# Substitutions in a nanobody against an ArsR-type domain

A glutamate in a loop of our target, an HTH arsR-type domain-containing protein, is held in two ways by the starting nanobody: CDR1 hydrogen-bonds to its backbone, and CDR2 to its side chain.

Target sequence: MTMPSTPMALAASAHKASRLLKLMASEQRLMILCKLSEAEQSAGELTELVGLSQGAASQHLQKMRSEGLVDTRRDAQTIYYRLADDAARQVIDLLCNIYGKGD

Starting binder: EVQLLESGGGLVQPGGSLRLSCAASGFTFSRWAMSWVRQAPGKGPEWVSGISSQGDFIYYADSVKGRFTISRDNSKNTLYLQMNSLRAEDTAVYYCARSRGWRYVGGIAYRGQGTLVTVSS

A model of the two together, with the target as the first chain:
């Protein structure tokens, strides 16, 4: 293990990481992000896949979109949500590796 | 039904190149993250590379960075792996898989039969 060479660089990195973790620190958001790491999903599909009410799913998606964790893509007549943040994708993949076993 | 069919493997000299393809059917390919996983003789599976549904996030295992390039063509439902500067340690059966994460090899429900890559003098 090597310590960062400058305290300012460590503090800046810690700030970015802390903000990301605070945004992701919700069971419902983690469930949504897990499904989005696998495939793009409409809001309706997420309601069914993660067992959230339509309103709860919409509120989480709206917040995550405003913070840049997700964005949308139009495919014909359907709007799909997808992961838009590289760090969030990597954290979700790590958590799935640690806690996930199968489907 | 989900089907993935890998092709493009073969025998190649060290330093050589191969391009692997994976034809996908039975699901909406353009909505899914995809990955390449390989398994060398006598070893467990090793994640090689992953790509998001639209190709905007791409990841590689450290062992292949700079030598391998993952890509996809959603209009053809095809995933690719360009392998350059091949080494003996790259010898393995290569599998295309629907990803559950860019480093997660356990619990992959859908992968093809694989295509053999042999790197030998």
């Amino acid at each position: 293990m090597t310590m960062p060479s400058t305290p300012m660089a460590l503090a800046a990195s810690a700030h970015k990481a802390s903000r990301l973790l605070k945004l992701m620190a919700s069971e419902q958001r983690l469930m949504i992000l897990c499904k989005l790491s696998e495939a793009e999903q409409s809001a309706g599909e997420l309601t069914e896949l993660v067992g959230l009410s339509q309103g709860a799913a919409s509120q989480h998606l709206q917040k995550m979109r405003s913070e840049g964790l997700v964005d949308t893509r139009r495919d014909a007549q359907t709007i799909y949500y997808r992961l838009a943040d590289d760090a969030a994708r990597q954290v979700i993949d790590l958590l799935c590796n640690i806690y996930g076993k199968g489907d | 039904e989900v089907q993935l069919l890998e092709s493009g493997g073969g025998l190649v000299q060290p330093g050589g190149s191969l391009r692997l393809s994976c034809a996908a059917s039975g699901f909406t390919f353009s909505r899914w993250a995809m990955s390449w996983v390989r398994q060398a003789p006598g070893k467990g599976p090793e994640w090689v590379s992953g790509i998001s549904s639209q190709g905007d996030f791409i990841y590689y295992a450290d062992s292949v960075k700079g030598r391998f390039t993952i890509s996809r063509d959603n209009s053809k439902n095809t995933l690719y792996l360009q392998m350059n500067s091949l080494r003996a340690e790259d010898t393995a059966v290569y599998y295309c898989a629907r990803s559950r994460g860019w480093r997660y090899v356990g619990g992959i429900a859908y992968r093809g039969q694989g295509t053999l890559v042999t790197v030998s003098s």

That glutamate is E40. Each mutant is compared with the parent sequence, meaning the best design so far. All structures and outcomes here are computed predictions, not measurements.

## Q54Y+W102Y

Q: Is binding enhanced by Q54Y+W102Y?

A: No, predicted binding is diminished. Binder Q54 originally hydrogen-bonds to target E40, and binder W102 to target D93. The mutant cannot be placed reliably, so neither tyrosine can be singled out.

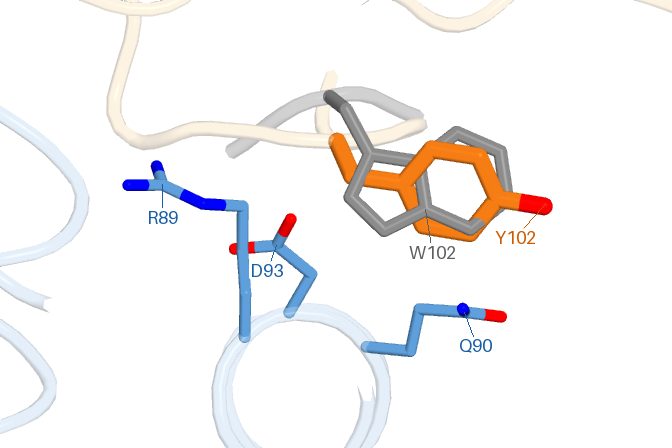
W102Y near target R89, Q90 and D93, with the old side chain gray, the new orange and target residues blue. Here and below, any dashes link polar atoms that lie close in one sampled model; the text counts only contacts that most of the models share.

## F57N

Q: What would you expect from F57N?

A: Expect much weaker binding. Binder F57 lies against target A84, D85, D86 and R89. The mutant's pose is uncertain, but a small amide probably cannot replace that broad aromatic surface.

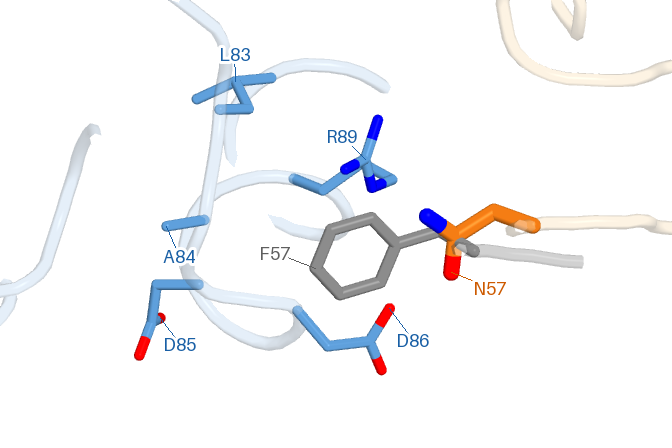
F57N beside target A84, D85, D86 and R89.

## Q54A

Q: Would Q54A tighten or loosen the grip?

A: Loosen it, in the prediction. Alanine gives up glutamine's hydrogen bond to target E40 and its packing against R73, and only grazes R82. Binder R100 also loses its salt bridge to target E38.

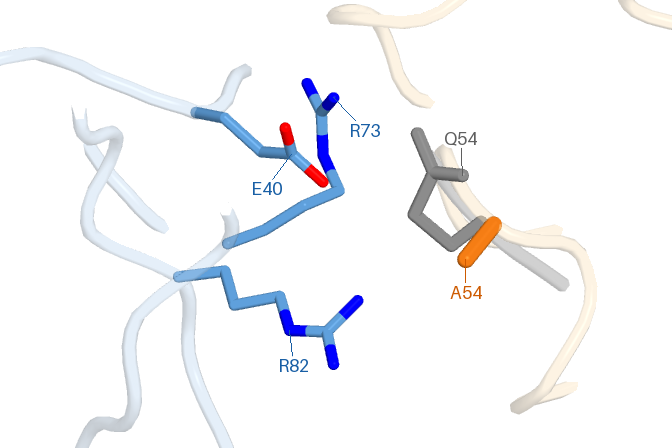
Q54A with target E40, R73 and R82.

## S52Y+S53R

Q: Is S52Y+S53R a gain, a loss or neutral?

A: A large predicted loss, with no dependable pose. In the parent sequence, S52 merely brushes target R89, while S53 hydrogen-bonds to target E40. Both replacements add bulk, and this pair cannot separate their effects.

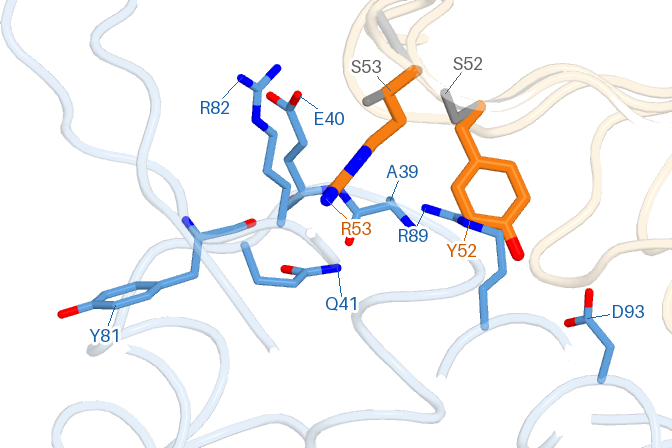
S52Y+S53R laid onto the earlier design's pose, near target E40, R82 and R89.

## S53R+Y104N

Q: Does S53R+Y104N weaken the interaction?

A: Yes, the modelled interaction weakens greatly. Binder S53's bond to target E40 and binder Y104's packing against target N97 are at stake, and no clear pose emerges. S53R is a suspect in both large losses, though it is not tested alone.

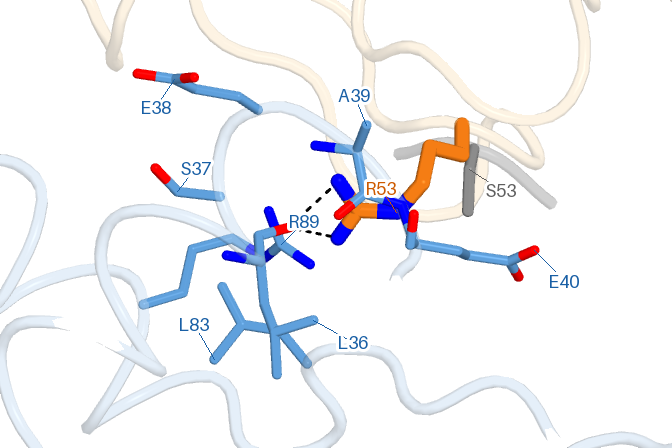
S53R near target E38, A39 and E40.

## W102F

Q: Is binding enhanced by W102F?

A: Yes, predicted binding is enhanced. Tryptophan's side-chain contacts with target Q90 and D93 give way to packing against R89, while the backbone hydrogen bond to D93 survives. The smaller ring may fit better along the arginine's carbon chain. W102F joins the parent sequence.

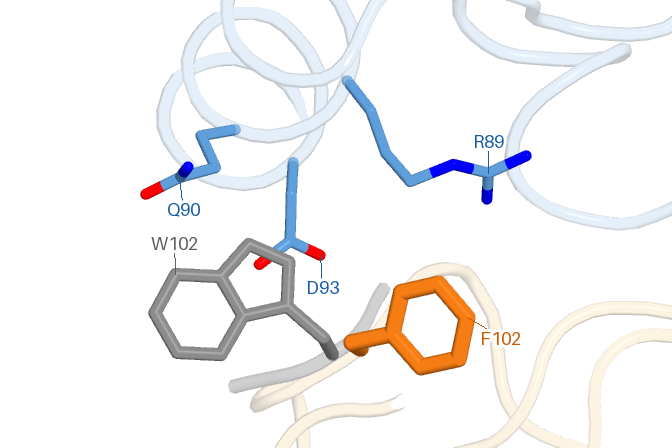
W102F with target R89, Q90 and D93.

## Q54D

Q: What would you expect from Q54D?

A: Expect weaker binding. Aspartate trades packing against target R73 for a salt bridge to target R82, but binder D56 loses its own bridge to that arginine. The two carboxylates may compete for one partner.

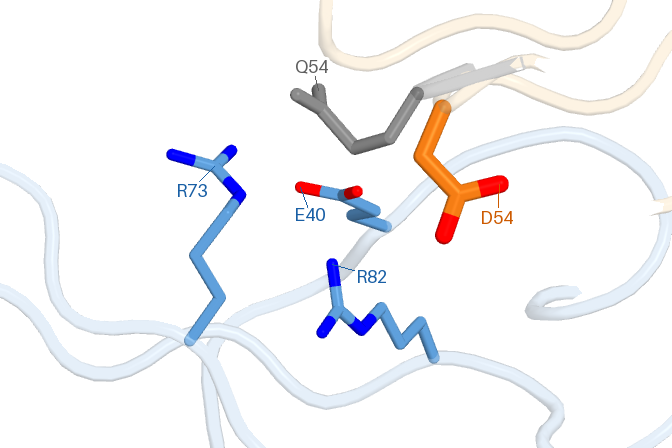
Q54D beside target E40, R73 and R82.

## Q54T

Q: Would Q54T tighten or loosen the grip?

A: Loosen it sharply, by prediction. Glutamine rests against target R73, whereas threonine only skims target E40 and R82. A short, branched side chain probably lacks the reach, though the contacts hardly explain so large a drop.

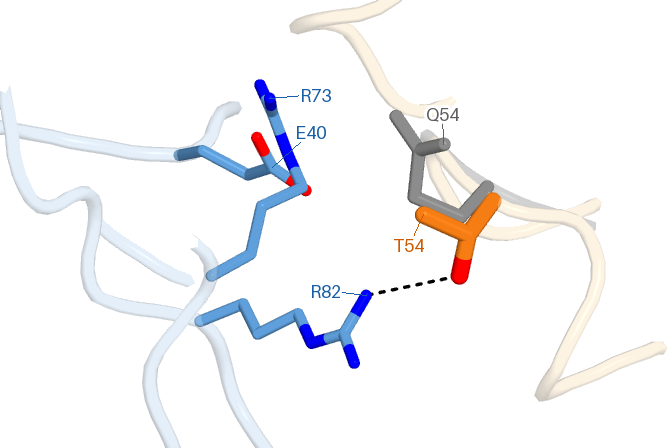
Q54T near target E40, R73 and R82.

## G101S+Y104F

Q: Is G101S+Y104F a gain, a loss or neutral?

A: A computed loss. Binder position 101 sheds faint contacts with target S37 and E38, while position 104 keeps target N97 and adds D93 and L94. The contacts leave the loss unexplained, though glycine's flexibility may matter to the loop.

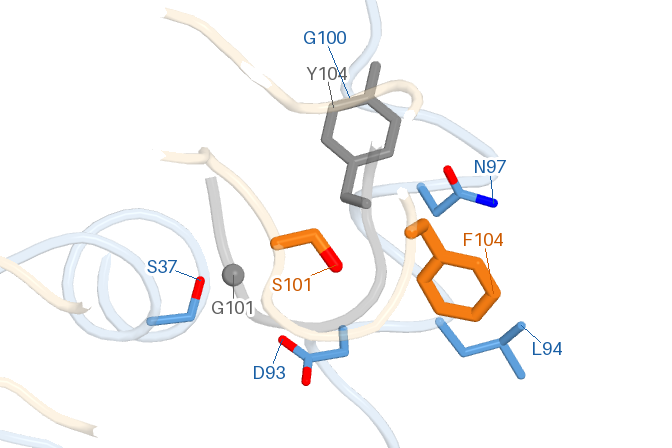
G101S+Y104F with target S37, D93, L94 and N97.

## S52Y+F102L

Q: Does S52Y+F102L weaken the interaction?

A: No, it is predicted to tighten. Where serine hardly reaches the target, Y52 packs against target R82, L83 and R89 and hydrogen-bonds to the backbones of L36 and L83. Binder S53 gains a bond to target R82, and binder L102 keeps phenylalanine's contacts.

Tyrosine looks like the main contributor, but the pair does not isolate it. Both substitutions enter the parent sequence.

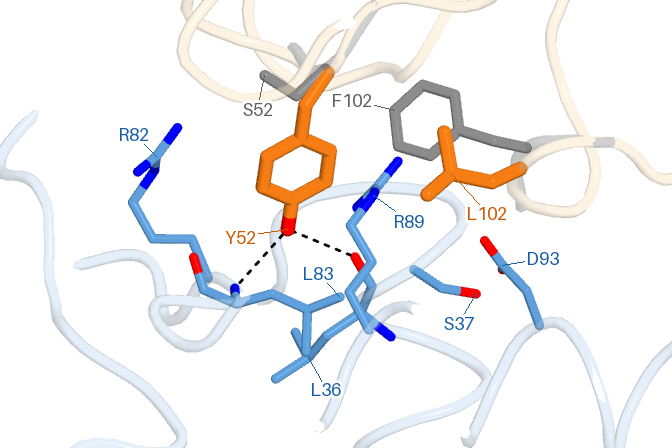
S52Y+F102L among target L36, R82, L83, R89 and D93.

## S53I+Q54D

Q: Is binding enhanced by S53I+Q54D?

A: No, modelled binding is diminished. Isoleucine touches target E40 and R82 but has no hydroxyl to make serine's hydrogen bonds. Aspartate again swaps target R73 for a salt bridge to R82. Either could be costly.

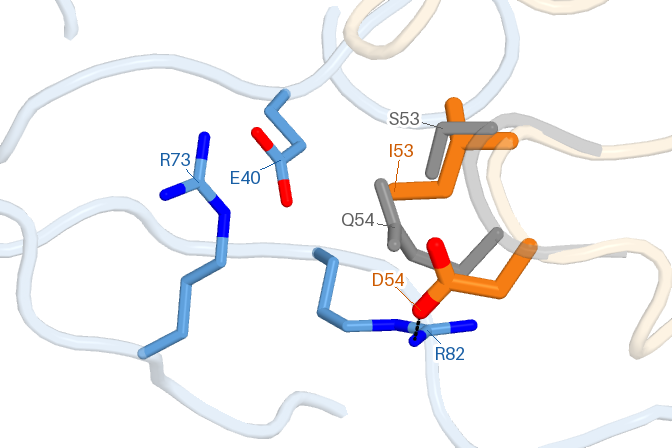
S53I+Q54D with target E40, R73 and R82.

## Y52N

Q: What would you expect from Y52N?

A: Expect far weaker binding. Asparagine loses the bonds to target L36 and L83 and just grazes R89, while binder S53 and Q54 let go of target R82. This single substitution shows that Y52 matters, perhaps partly by steadying its neighbours.

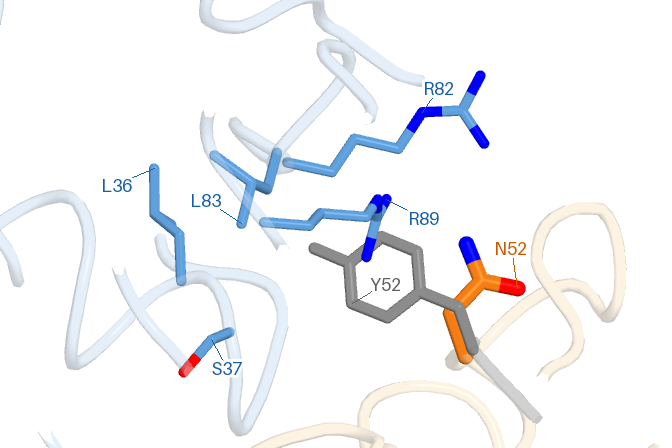
Y52N near target L36, R82, L83 and R89.

## Y52S+G107K

Q: Would Y52S+G107K tighten or loosen the grip?

A: Loosen it greatly, as modelled. Binder K107 finds the backbone of target D103, where glycine had no stable contact. That hydrogen bond apparently cannot repay the loss of tyrosine's packing and bonds.

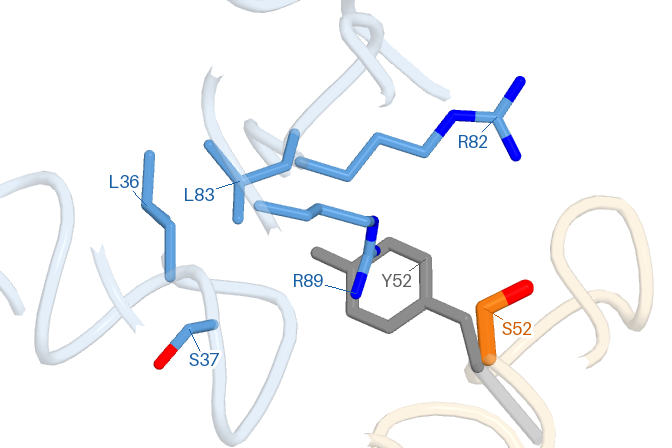
Y52S beside target L36, R82, L83 and R89.

## L102R

Q: Is L102R a gain, a loss or neutral?

A: A large predicted loss. Arginine forms a salt bridge with target D93 but forfeits the backbone hydrogen bond to it and leucine's packing against target R89. Pairing charges carries a cost in displaced water, and here it seems a poor trade.

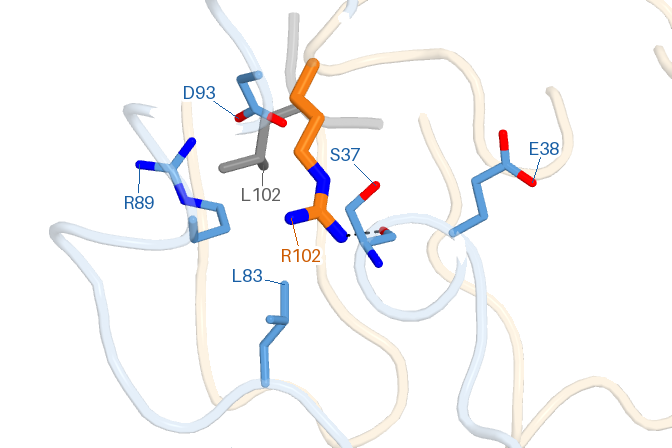
L102R with target R89 and D93.

## Y52W+Y59N

Q: Does Y52W+Y59N weaken the interaction?

A: Yes, predicted binding falls steeply. Tryptophan still packs against target L83 and R89 but makes neither of tyrosine's bonds to the backbone. Binder position 59 also loses its hydrogen bond to target D86 and its contact with R89, so the blame may be shared.

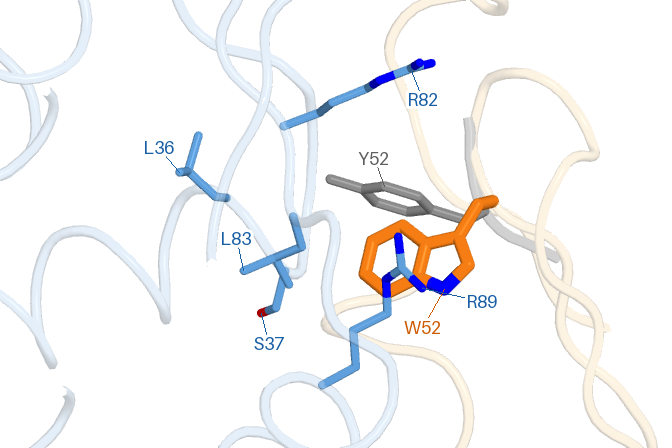
Y52W among target L36, S37, L83 and R89.

## Y104R

Q: Is binding enhanced by Y104R?

A: No, predicted binding is essentially unaltered. Tyrosine's packing against target N97 becomes glancing contact with D93 and N97, suggesting that the ring contributes little. The parent sequence keeps Y104.

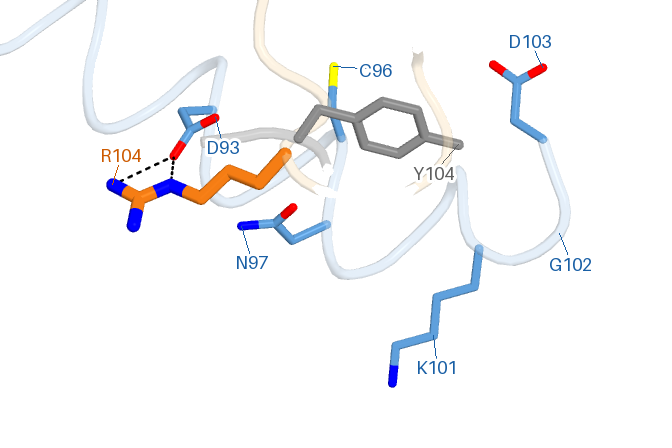
Y104R near target D93, N97 and D103.

## Y52M+Q54L

Q: What would you expect from Y52M+Q54L?

A: Expect much weaker binding. Methionine lacks the hydroxyl that reaches target L36 and L83, and leucine replaces a polar residue beside target R73 and R82. Without a trustworthy pose, either explanation remains tentative.

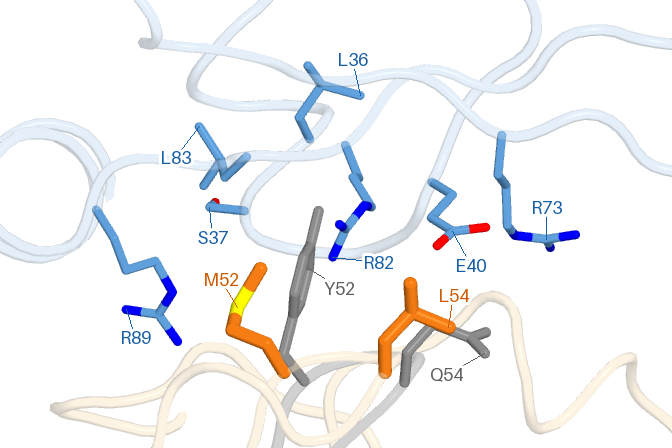
Y52M+Q54L with target L36, R73, R82 and L83.

## Y104F

Q: Would Y104F tighten or loosen the grip?

A: Neither, by prediction, so Y104 stays. Both rings rest against target N97, and the hydroxyl seems dispensable. This points to G101S in the earlier paired loss, although the parent sequence has since changed.

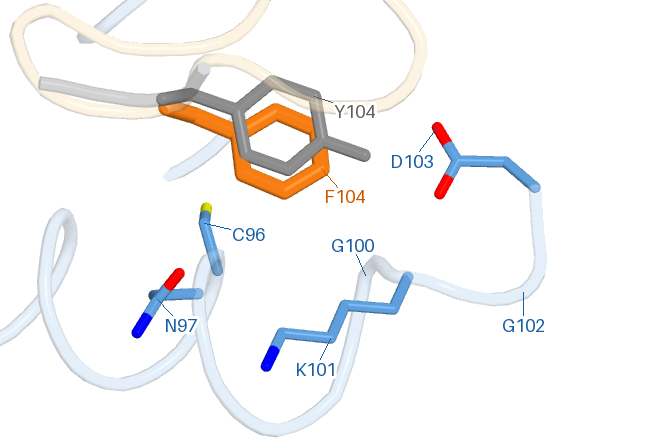
Y104F beside target C96, N97 and G100.

## R31G

Q: Is R31G a gain, a loss or neutral?

A: A predicted loss. Glycine preserves the backbone pairing with target E40 but loses the salt bridge to E45, the packing against E40 and Y80, and another bond to E40's backbone. Arginine's length and charge probably both help.

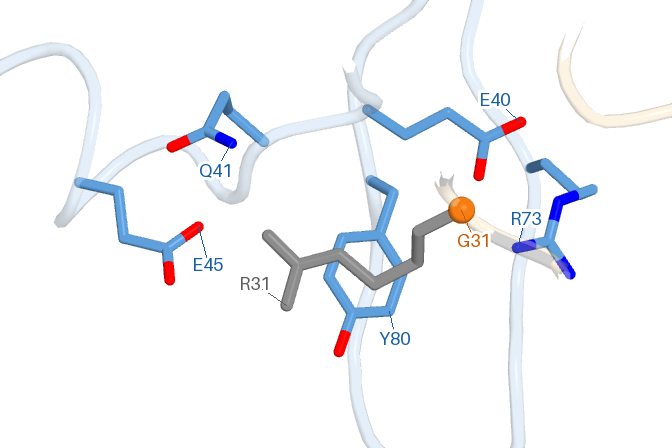
R31G with target E40, E45 and Y80.

## The resulting design

The best design carries S52Y+W102L relative to the start. It is predicted to bind far better, with a confidently modelled interface.

Final binder: EVQLLESGGGLVQPGGSLRLSCAASGFTFSRWAMSWVRQAPGKGPEWVSGIYSQGDFIYYADSVKGRFTISRDNSKNTLYLQMNSLRAEDTAVYYCARSRGLRYVGGIAYRGQGTLVTVSS

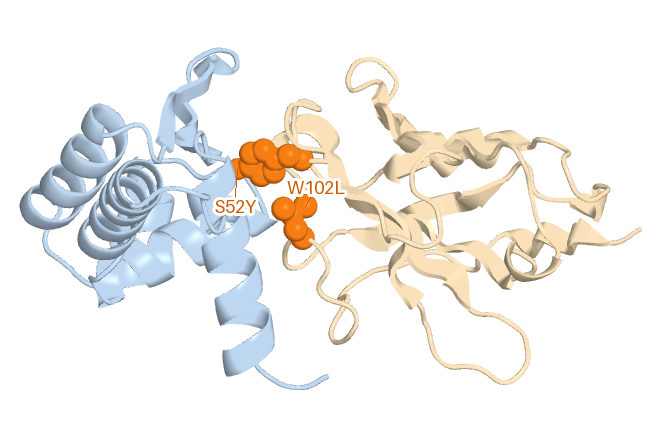
The whole complex, with the target pale blue, the binder pale orange and the S52Y+W102L side chains as orange spheres.

## What this target wants

In CDR2, the predictions favor tyrosine at binder position 52, combining a ring for packing with a hydroxyl that reaches the target's backbone. Beside it, they favor a small hydrogen-bonding residue at 53, glutamine's reach at 54 and an aromatic ring at 57. Binder D56 and Y59 add polar contacts with target R82 and D86, though neither is tested alone.

In CDR1, arginine is favored at 31, where it bridges to target E45 while the binder's backbone pairs with target E38 and E40. In CDR3, position 102 does best with leucine or phenylalanine against target R89, and 104 tolerates some variety.

The predictions discourage shrinking binder positions 31, 52, 54 or 57 and, less certainly, adding bulk at 53. They also disfavor new salt bridges that come at the expense of existing packing and hydrogen bonds.